The starting design was an antibody Fv set against a mostly helical surface of a NIPSNAP domain-containing protein from Pseudomonadota.

Target: MNHYLIELYTPNAVWQALPIQERQQYLADVGAAMGGLSNLGVELLTLTEIDTAVDQSSHHRFMGIWRFPNQQARDALLTGIQASGWYDYFDHVNAAGTEGDFQQHLDALAKF

Starting design: VH: EVTLKESGPALVKPTQTLTLTCTFSGFSMTSYRFHVGWIRQPPGKALEWLANINRLDKKRYNPSLKNRLTISKDTSKNQVVLTMTNMDPVDTATYYCARLLFGVFDVWGQGTMVTVSS VL: DIQMTQSPSSLSASVGDRVTITCLASEDIIIFVAWYQQKPGKAPKLLIYAADTLESGVPSRFSGSGSGTDYTLTISSLQPEDFATYYCQQGRSTHFTFGGGTKVEIK

Predicted complex (target, then binder):
């Protein structure tokens, strides 16, 4: 069963206080560590700036969307993000879910 | 080259407070790579993590020792300092400081032996 | 806390032997295990992180494997300089814990 993670994040003041060379090196290290997770089936669907012109848009500036074959692979990414110190530099929210069914989703909404 | 070195007393009496310092080179307290931890090893026994501190002064402590430990940075001396209160002979160990990156201790100091006895 | 149980606690081997050391975690640590080598009177040295990734400068005869709760360090052809104590360490949680160690001795 596929698992999904949506990330929304914004660089914070701590990030912006780092010299740009430090920011570049940190992101290179994070990128290398994330590349090592592909053996677990961690799949990056997209990393992009948020289009703020969309109605009801998030106030965050960036988003990531990931797919996983199981919860263990999702938790590997989350553990890696925490271990990297990412949350010290980015204001970040996560939304996690699984592969859905349209009719089951509508039923869940109706019962909410 | 990244190096770390521990310093402190070789002998401490029971009930006294131990103060250890970690001096390091090859990385800066202002770098994202600044994350220093302390680990001890009683003679002939396994390693035990004690505490760590990052560049943003975020601190973590081993829960079994939390009430006895304080970790801090001394930016004027470029040092990390560990204090451990109420020392007991069971605390006799070699104490290491090490750099912590992504949950792993990648470079260790040589260690300093601390004996707690009357 | 996540408990790390190493086995065996010690072993005797000859130069050229294949050596296998295991580490069992009390709960799923995914792949977040590191392995360290410690020679008498010396500090630990990082060998492997993320279960199977060699640290720079570590000889290729060292390898790591496993996922979930079961992890293995393998030395494919033991050398004289490999007689040491080996420790695993979990990095899944921020309360880092080490295995009890495996002493590799000359036979």
């Amino acid at each position: 069963m596929n698992h999904y993670l949506i990330e929304l994040y914004t660089p914070n003041a701590v990030w912006q206080a780092l010299p740009i060379q430090e920011r570049q090196q940190y992101l290179a290290d994070v990128g290398a560590a994330m590349g090592g997770l592909s053996n677990l089936g961690v799949e990056l669907l997209t990393l992009t700036e948020i289009d703020t012109a969309v109605d009801q848009s998030s106030h965050h500036r960036f988003m990531g969307i990931w797919r996983f074959p199981n919860q263990q692979a999702r938790d590997a990414l989350l553990t890696g993000i925490q271990a990297s110190g990412w949350y010290d530099y980015f204001d970040h929210v996560n939304a996690a879910g699984t592969e859905g069914d349209f009719q089951q989703h509508l039923d869940a909404l109706a019962k909410f | 080259e990244v190096t770390l070195k521990e310093s402190g007393p070789a002998l401490v009496k029971p009930t006294q407070t131990l103060t250890l310092t970690c001096t390091f080179s090859g990385f800066s307290m202002t770098s994202y790579r600044f994350h220093v931890g302390w680990i001890r090893q009683p003679p002939g026994k396994a390693l035990e993590w004690l505490a760590n501190i990052n560049r943003l002064d975020k601190k973590r402590y081993n829960p079994s020792l939390k009430n006895r430990l304080t970790i801090s940075k001394d930016t004027s001396k470029n040092q990390v300092v560990l204090t451990m209160t109420n020392m007991d002979p069971v605390d006799t160990a070699t104490y290491y400081c090490a750099r912590l990156l992504f949950g792993v201790f990648d470079v260790w100091g040589q260690g300093t032996m601390v004996t707690v006895s009357s | 806390d996540i408990q790390m149980t190493q086995s065996p606690s010690s072993l005797s081997a000859s130069v050229g032997d294949r050596v296998t050391i295991t580490c069992l975690a009390s709960e799923d640590i995914i792949i977040f295990v590191a392995w360290y080598q410690q020679k008498p009177g010396k500090a630990p040295k990082l060998l492997i992180y993320a279960a199977d990734t060699l640290e720079s400068g570590v000889p290729s005869r060292f390898s790591g494997s496993g996922s979930g709760t079961d992890y293995t360090l393998t030395i494919s052809s033991l050398q004289p300089e490999d007689f040491a104590t080996y420790y695993c360490q979990q990095g899944r949680s921020t309360h880092f814990t080490f295995g009890g160690g495996t002493k590799v001795e000359i036979k």

All structures and binding effects were computed, not measured. Numbering is sequential along each chain, and residues without a chain label belong to the target.

The heavy chain covered the helix bearing E22, Y26 and D29 with CDR-H1 and CDR-H3, while CDR-H2 reached V14 and D88. The light chain lay mainly along the stretch from Q72 to T79. Each round was compared with the parent sequence, the best design up to that point.

## Round 1

Heavy-chain Y32K replaced a CDR-H1 tyrosine that lay against E22, Q25, Y26 and D29, hydrogen-bonding to D29 and, through its backbone, to E22. The modelled interface deteriorated sharply. No reliable pose emerged, suggesting that a positive charge could not replace the ring, even among acidic neighbours.

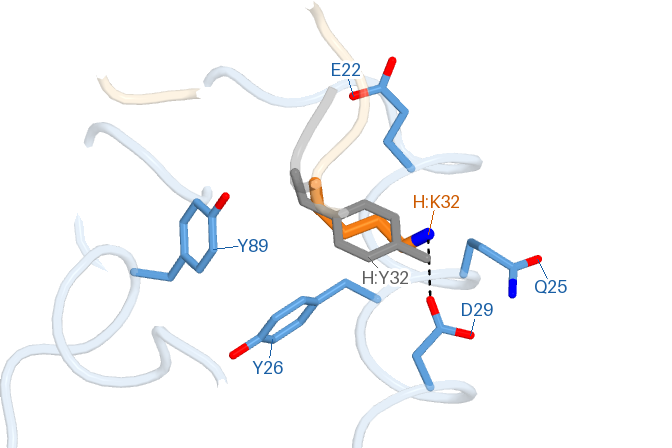
Heavy-chain Y32K near E22, Y26 and D29, with the old side chain gray, the new one orange and target residues blue. Throughout, dashed lines are the polar contacts of just the one model drawn; the description keeps to bonds found in a majority of the models.

## Round 2

Light-chain F32Y added a hydroxyl to a CDR-L1 ring resting on A76 and T79. The modelled interface was essentially unchanged, and phenylalanine stayed. Tyrosine kept both contacts and hydrogen-bonded to the backbone of A76 and G80, perhaps only repaying the cost of desolvating its hydroxyl.

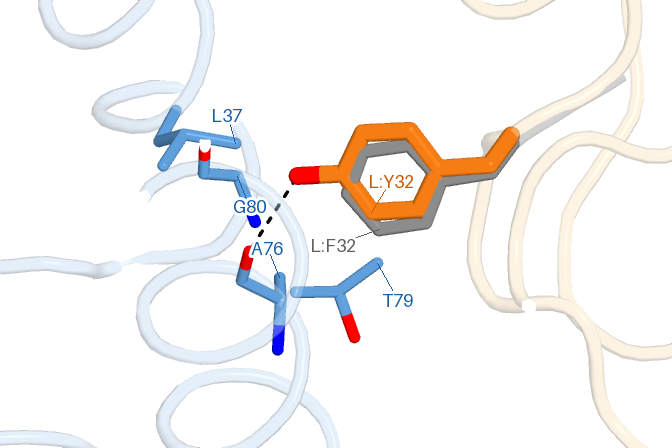
Light-chain F32Y beside A76, T79 and G80.

## Round 3

Heavy-chain Y32E put an acid in place of the ring spanning E22 to D29. The modelled interface deteriorated. Glutamate retained the Y26 contact and the backbone bond to E22 but sat close to D29, probably repelling it. Heavy-chain S31 also lost its hydrogen bond to E22.

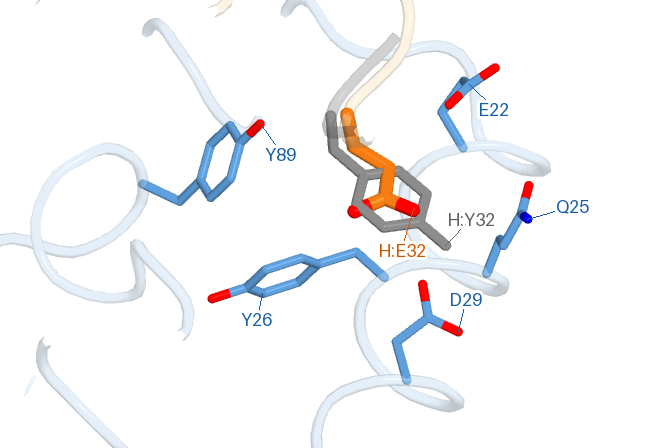
Heavy-chain Y32E among E22, Y26 and D29.

## Round 4

Heavy-chain T30I+Y32M+F102M altered a threonine grazing L18 and E22, the same tyrosine, and a CDR-H3 ring contacting D29, V30, A33 and S84. Together they made the modelled interface deteriorate. Heavy-chain I30 had no lasting contact, heavy-chain M32 shifted from D29 toward W15, L18 and Y89, and heavy-chain M102 kept only S84. Lost aromatic packing was a plausible cause, though no change was isolated.

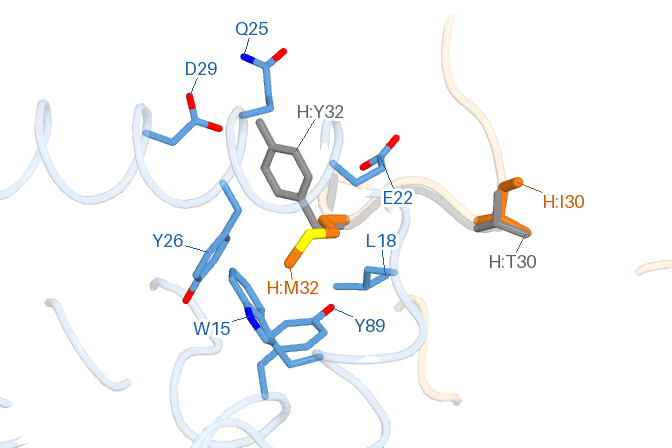
Heavy-chain T30I+Y32M with W15, L18, E22 and Y26.

## Round 5

Heavy-chain R55I exchanged a CDR-H2 arginine at the fringe of V14, L18 and Y89. The modelled interface deteriorated. Isoleucine still brushed L18 and Y89, so the contacts offered little explanation.

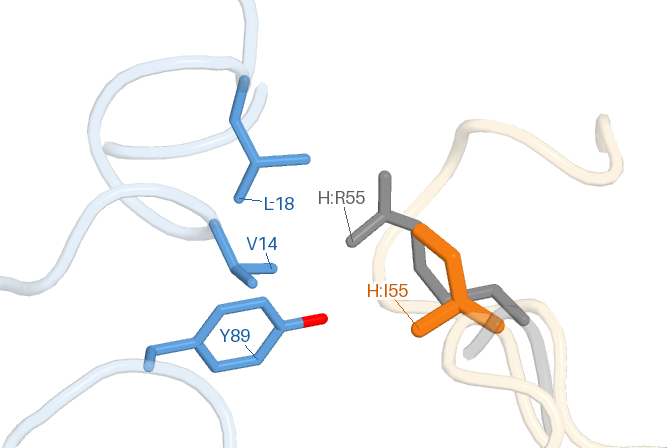
Heavy-chain R55I near V14, L18 and Y89.

## Round 6

Heavy-chain L56I moved the branch point of a side chain lying against V14 and D88. The modelled interface improved, and the change entered the parent sequence. Isoleucine contacted only D88 in this model, while heavy-chain R55 settled against L18. Branching nearer the backbone may have seated the loop better.

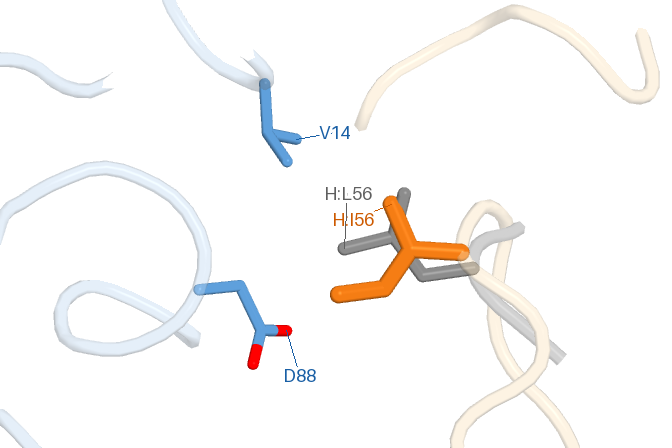
Heavy-chain L56I beside V14 and D88.

## Round 7

Heavy-chain S31H+Y32I+R33T replaced the serine bonded to E22, the tyrosine along that helix, and an arginine salt-bridged to D29. A large deterioration of the modelled interface followed. Histidine and threonine made only glancing contacts, isoleucine lay among W15, L18, Y26 and Y89, and heavy-chain F102 lost D29. The combined loss of bonds to E22 and D29 was the likely cause.

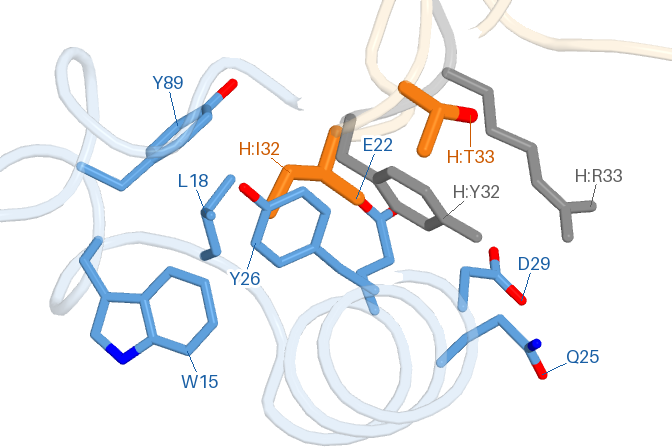
Heavy-chain Y32I+R33T with E22, Y26, D29 and Y89.

## Round 8

Heavy-chain F102Y+G103V came with light-chain F32V. The heavy-chain ring had contacted D29, A33 and S84, the glycine had skimmed A83, and the light-chain ring had covered A76 and T79. The modelled interface deteriorated severely, leaving no dependable pose. Crowding in CDR-H3 or lost light-chain packing could have contributed.

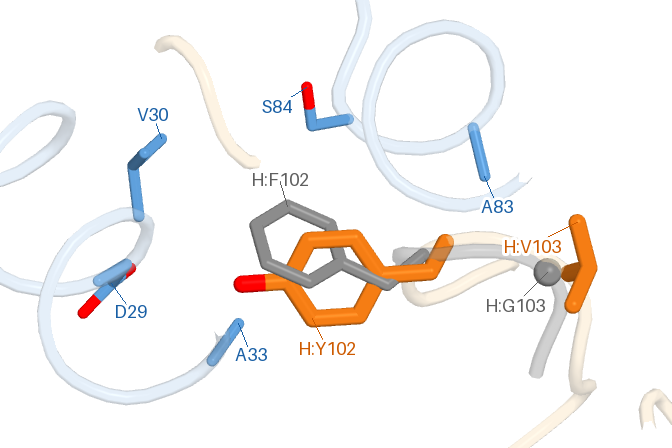
Heavy-chain F102Y+G103V near D29, A33, A83 and S84.

## Round 9

Heavy-chain Y32N substituted a small amide for the tyrosine touching E22, Q25, Y26 and D29. The modelled interface deteriorated greatly. Asparagine hydrogen-bonded to E22 and met Y26 but lost Q25 and D29. Extra polar bonds apparently could not make up for the ring's reach.

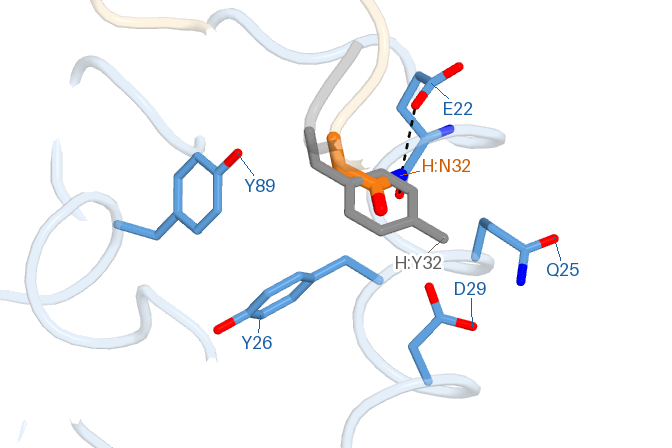
Heavy-chain Y32N among E22, Q25, Y26 and D29.

## Round 10

Heavy-chain S31F was combined with light-chain I30L+R92Y. The serine had bonded to E22, the isoleucine had touched Q72, D75 and A76, and the CDR-L3 arginine had lain against T79 and bonded to it. The modelled interface deteriorated steeply. Leucine preserved its contacts, but neither new ring kept the old hydrogen bond, and heavy-chain R55 left L18. These losses probably outweighed contacts gained elsewhere.

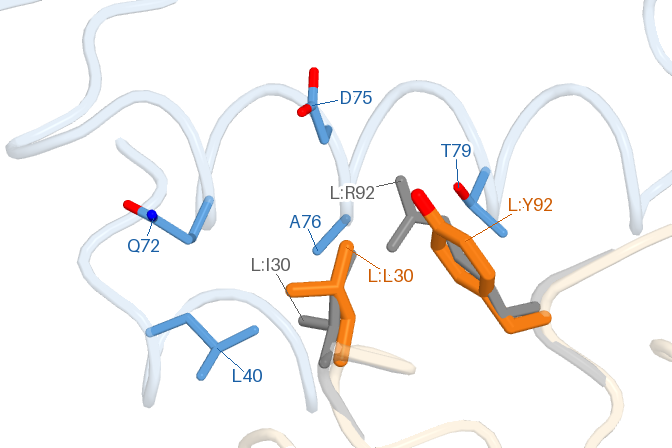
Light-chain I30L+R92Y along Q72, D75, A76 and T79.

## Round 11

Heavy-chain L101H changed a CDR-H3 leucine with no persistent target contact. The modelled interface improved, and histidine was carried forward. It just reached D29. A polar ring may have suited this acidic patch, although so faint a contact was weak evidence.

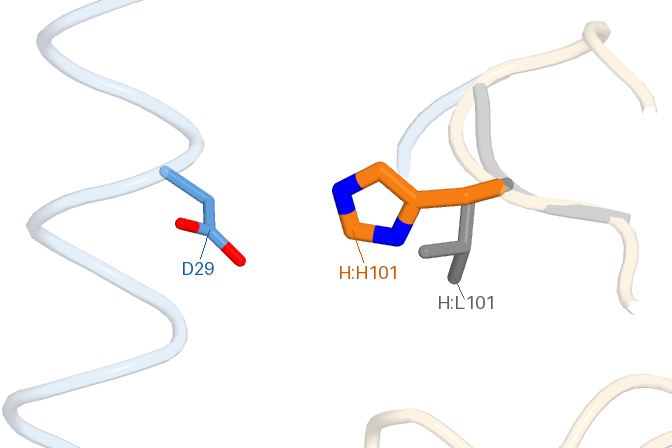
Heavy-chain L101H beside D29.

## Round 12

Heavy-chain T30Y enlarged the threonine at the edge of L18 and E22. The modelled interface held about level, so the parent sequence stood. Tyrosine merely grazed L18, consistent with a peripheral position.

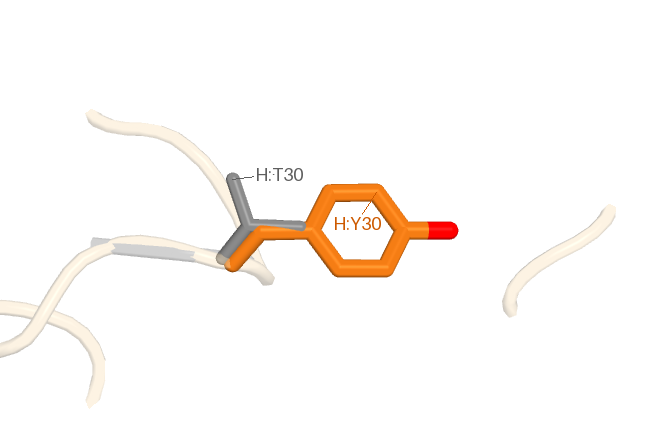
Heavy-chain T30Y, with no target residue near enough to draw.

## Round 13

Heavy-chain S31R replaced the serine hydrogen-bonded to E22. The modelled interface deteriorated sharply. Arginine formed a salt bridge with E22, but heavy-chain Y32 lost its packing there and heavy-chain I56 lost the V14 contact it had in the parent sequence. The added bulk seemingly displaced useful contacts.

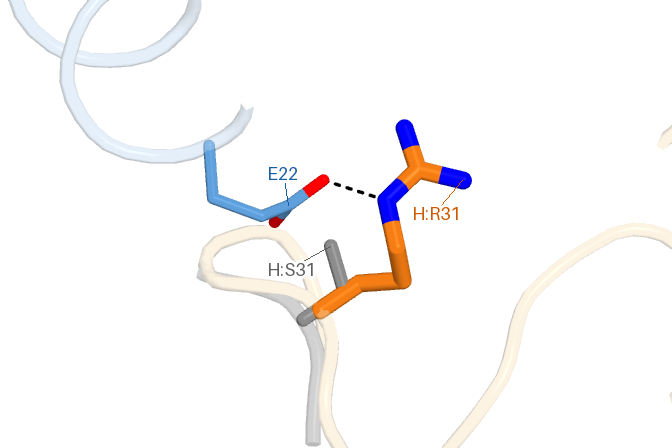
Heavy-chain S31R beside E22.

## Round 14

Light-chain R92T shortened the side chain that rested on T79 and hydrogen-bonded to it. The modelled interface deteriorated. Threonine scarcely reached T79, and heavy-chain I56 lost V14, suggesting that arginine's length helped steady the Fv.

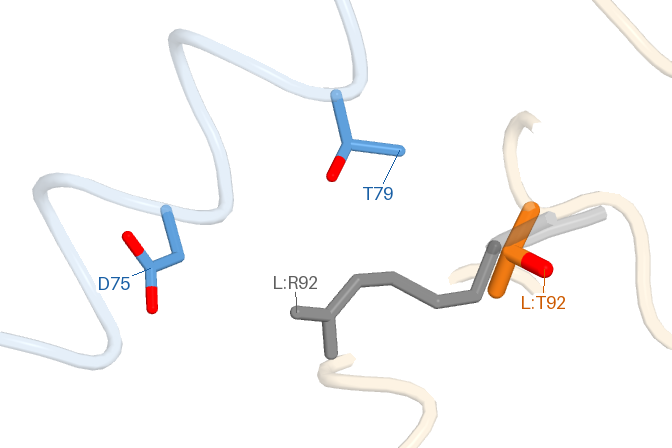
Light-chain R92T near D75 and T79.

## Round 15

Heavy-chain Y32R+R55V and light-chain R92H replaced residues contacting the E22 to D29 stretch, L18 and T79, respectively. The modelled interface deteriorated heavily, and the Fv could not be placed with confidence. All three positions had been sensitive before, so this round could not single out a cause.

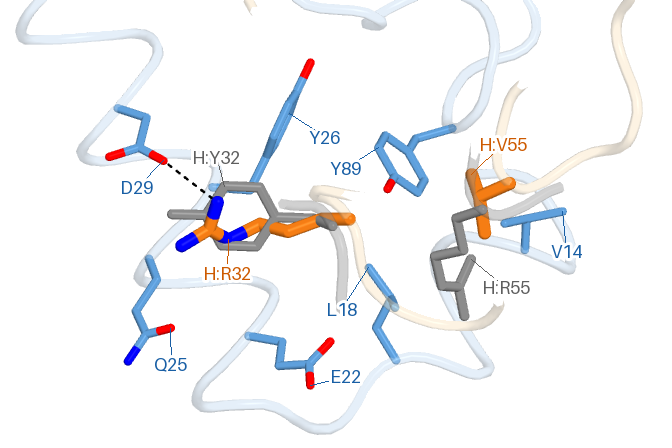
Heavy-chain Y32R+R55V with L18, E22, Y26 and D29.

## Round 16

Heavy-chain Y32R alone replaced the tyrosine bonded to E22 and D29. Again the modelled interface deteriorated severely, with no trustworthy pose. This change was therefore enough to produce a loss like that of round 15. As with lysine, a flexible cation appeared a poor substitute for the ring.

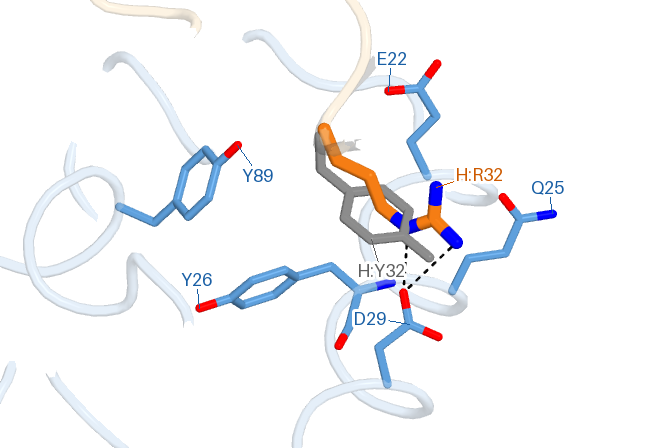
Heavy-chain Y32R among E22, Q25, Y26 and D29.

## Round 17

Heavy-chain H35V+R55L came with light-chain I30L. The histidine had made no stable target contact, the arginine had leaned on L18, and the isoleucine had met Q72, D75 and A76. The modelled interface improved, and all three changes were kept. Valine stayed clear of the target, heavy-chain L55 brushed L18 and Y89, and light-chain L30 kept the same partners. Heavy-chain F102 gained Y26, while light-chain D28 and light-chain R92 lost their hydrogen bonds to Q72 and T79. Better overall packing was a possible reason, but no single change could be credited.

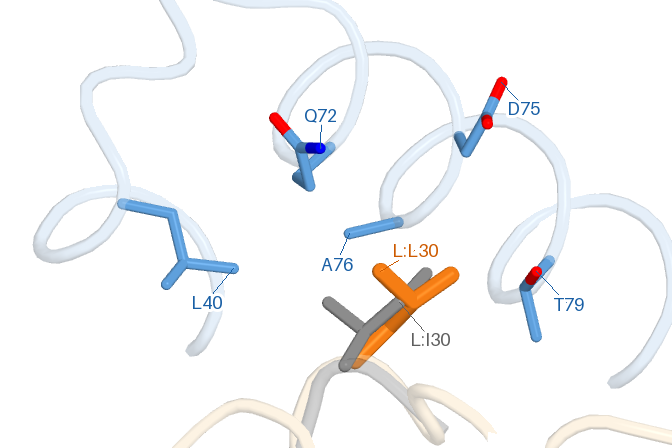
Light-chain I30L beside Q72, D75 and A76.

## The final design

The best variant carried heavy-chain H35V+R55L+L56I+L101H and light-chain I30L. Its modelled interface was confidently predicted and greatly improved over the start.

Final design: VH: EVTLKESGPALVKPTQTLTLTCTFSGFSMTSYRFVVGWIRQPPGKALEWLANINLIDKKRYNPSLKNRLTISKDTSKNQVVLTMTNMDPVDTATYYCARLHFGVFDVWGQGTMVTVSS VL: DIQMTQSPSSLSASVGDRVTITCLASEDILIFVAWYQQKPGKAPKLLIYAADTLESGVPSRFSGSGSGTDYTLTISSLQPEDFATYYCQQGRSTHFTFGGGTKVEIK

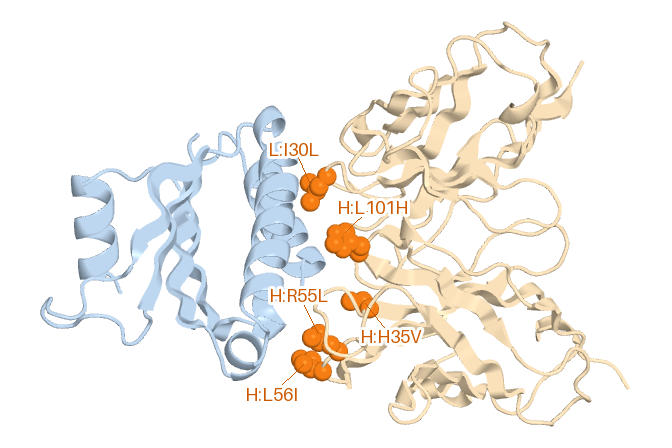
The final complex, with the target pale blue, the binder pale orange and side chains differing from the start as orange spheres.

Above all, the predictions favored tyrosine at heavy-chain 32, lying along the helix from E22 to D29, with a small hydrogen-bonding serine at heavy-chain 31. Heavy-chain F102 supplied broad aromatic contact with Y26, D29, V30, A33 and S84, and heavy-chain H101 added a polar ring against D29. In CDR-H2, the preferred heavy-chain I56 met V14 and D88, while heavy-chain N54 and heavy-chain K58 held D88 by a hydrogen bond and a salt bridge.

On the light-chain side, the best model placed aliphatic residues at light-chain 30 and 31, against the Q72 to A76 stretch and L40 respectively, and light-chain T94 against Q82. Phenylalanine and tyrosine served about equally at light-chain 32, and the long arginine was favored at light-chain 92.

The predictions argued against charged or small replacements for heavy-chain Y32, bulk at heavy-chain 31 and shortening light-chain R92. Despite the acidic surface, they favored preserving close fit and aromatic packing over adding positive charge to CDR-H1.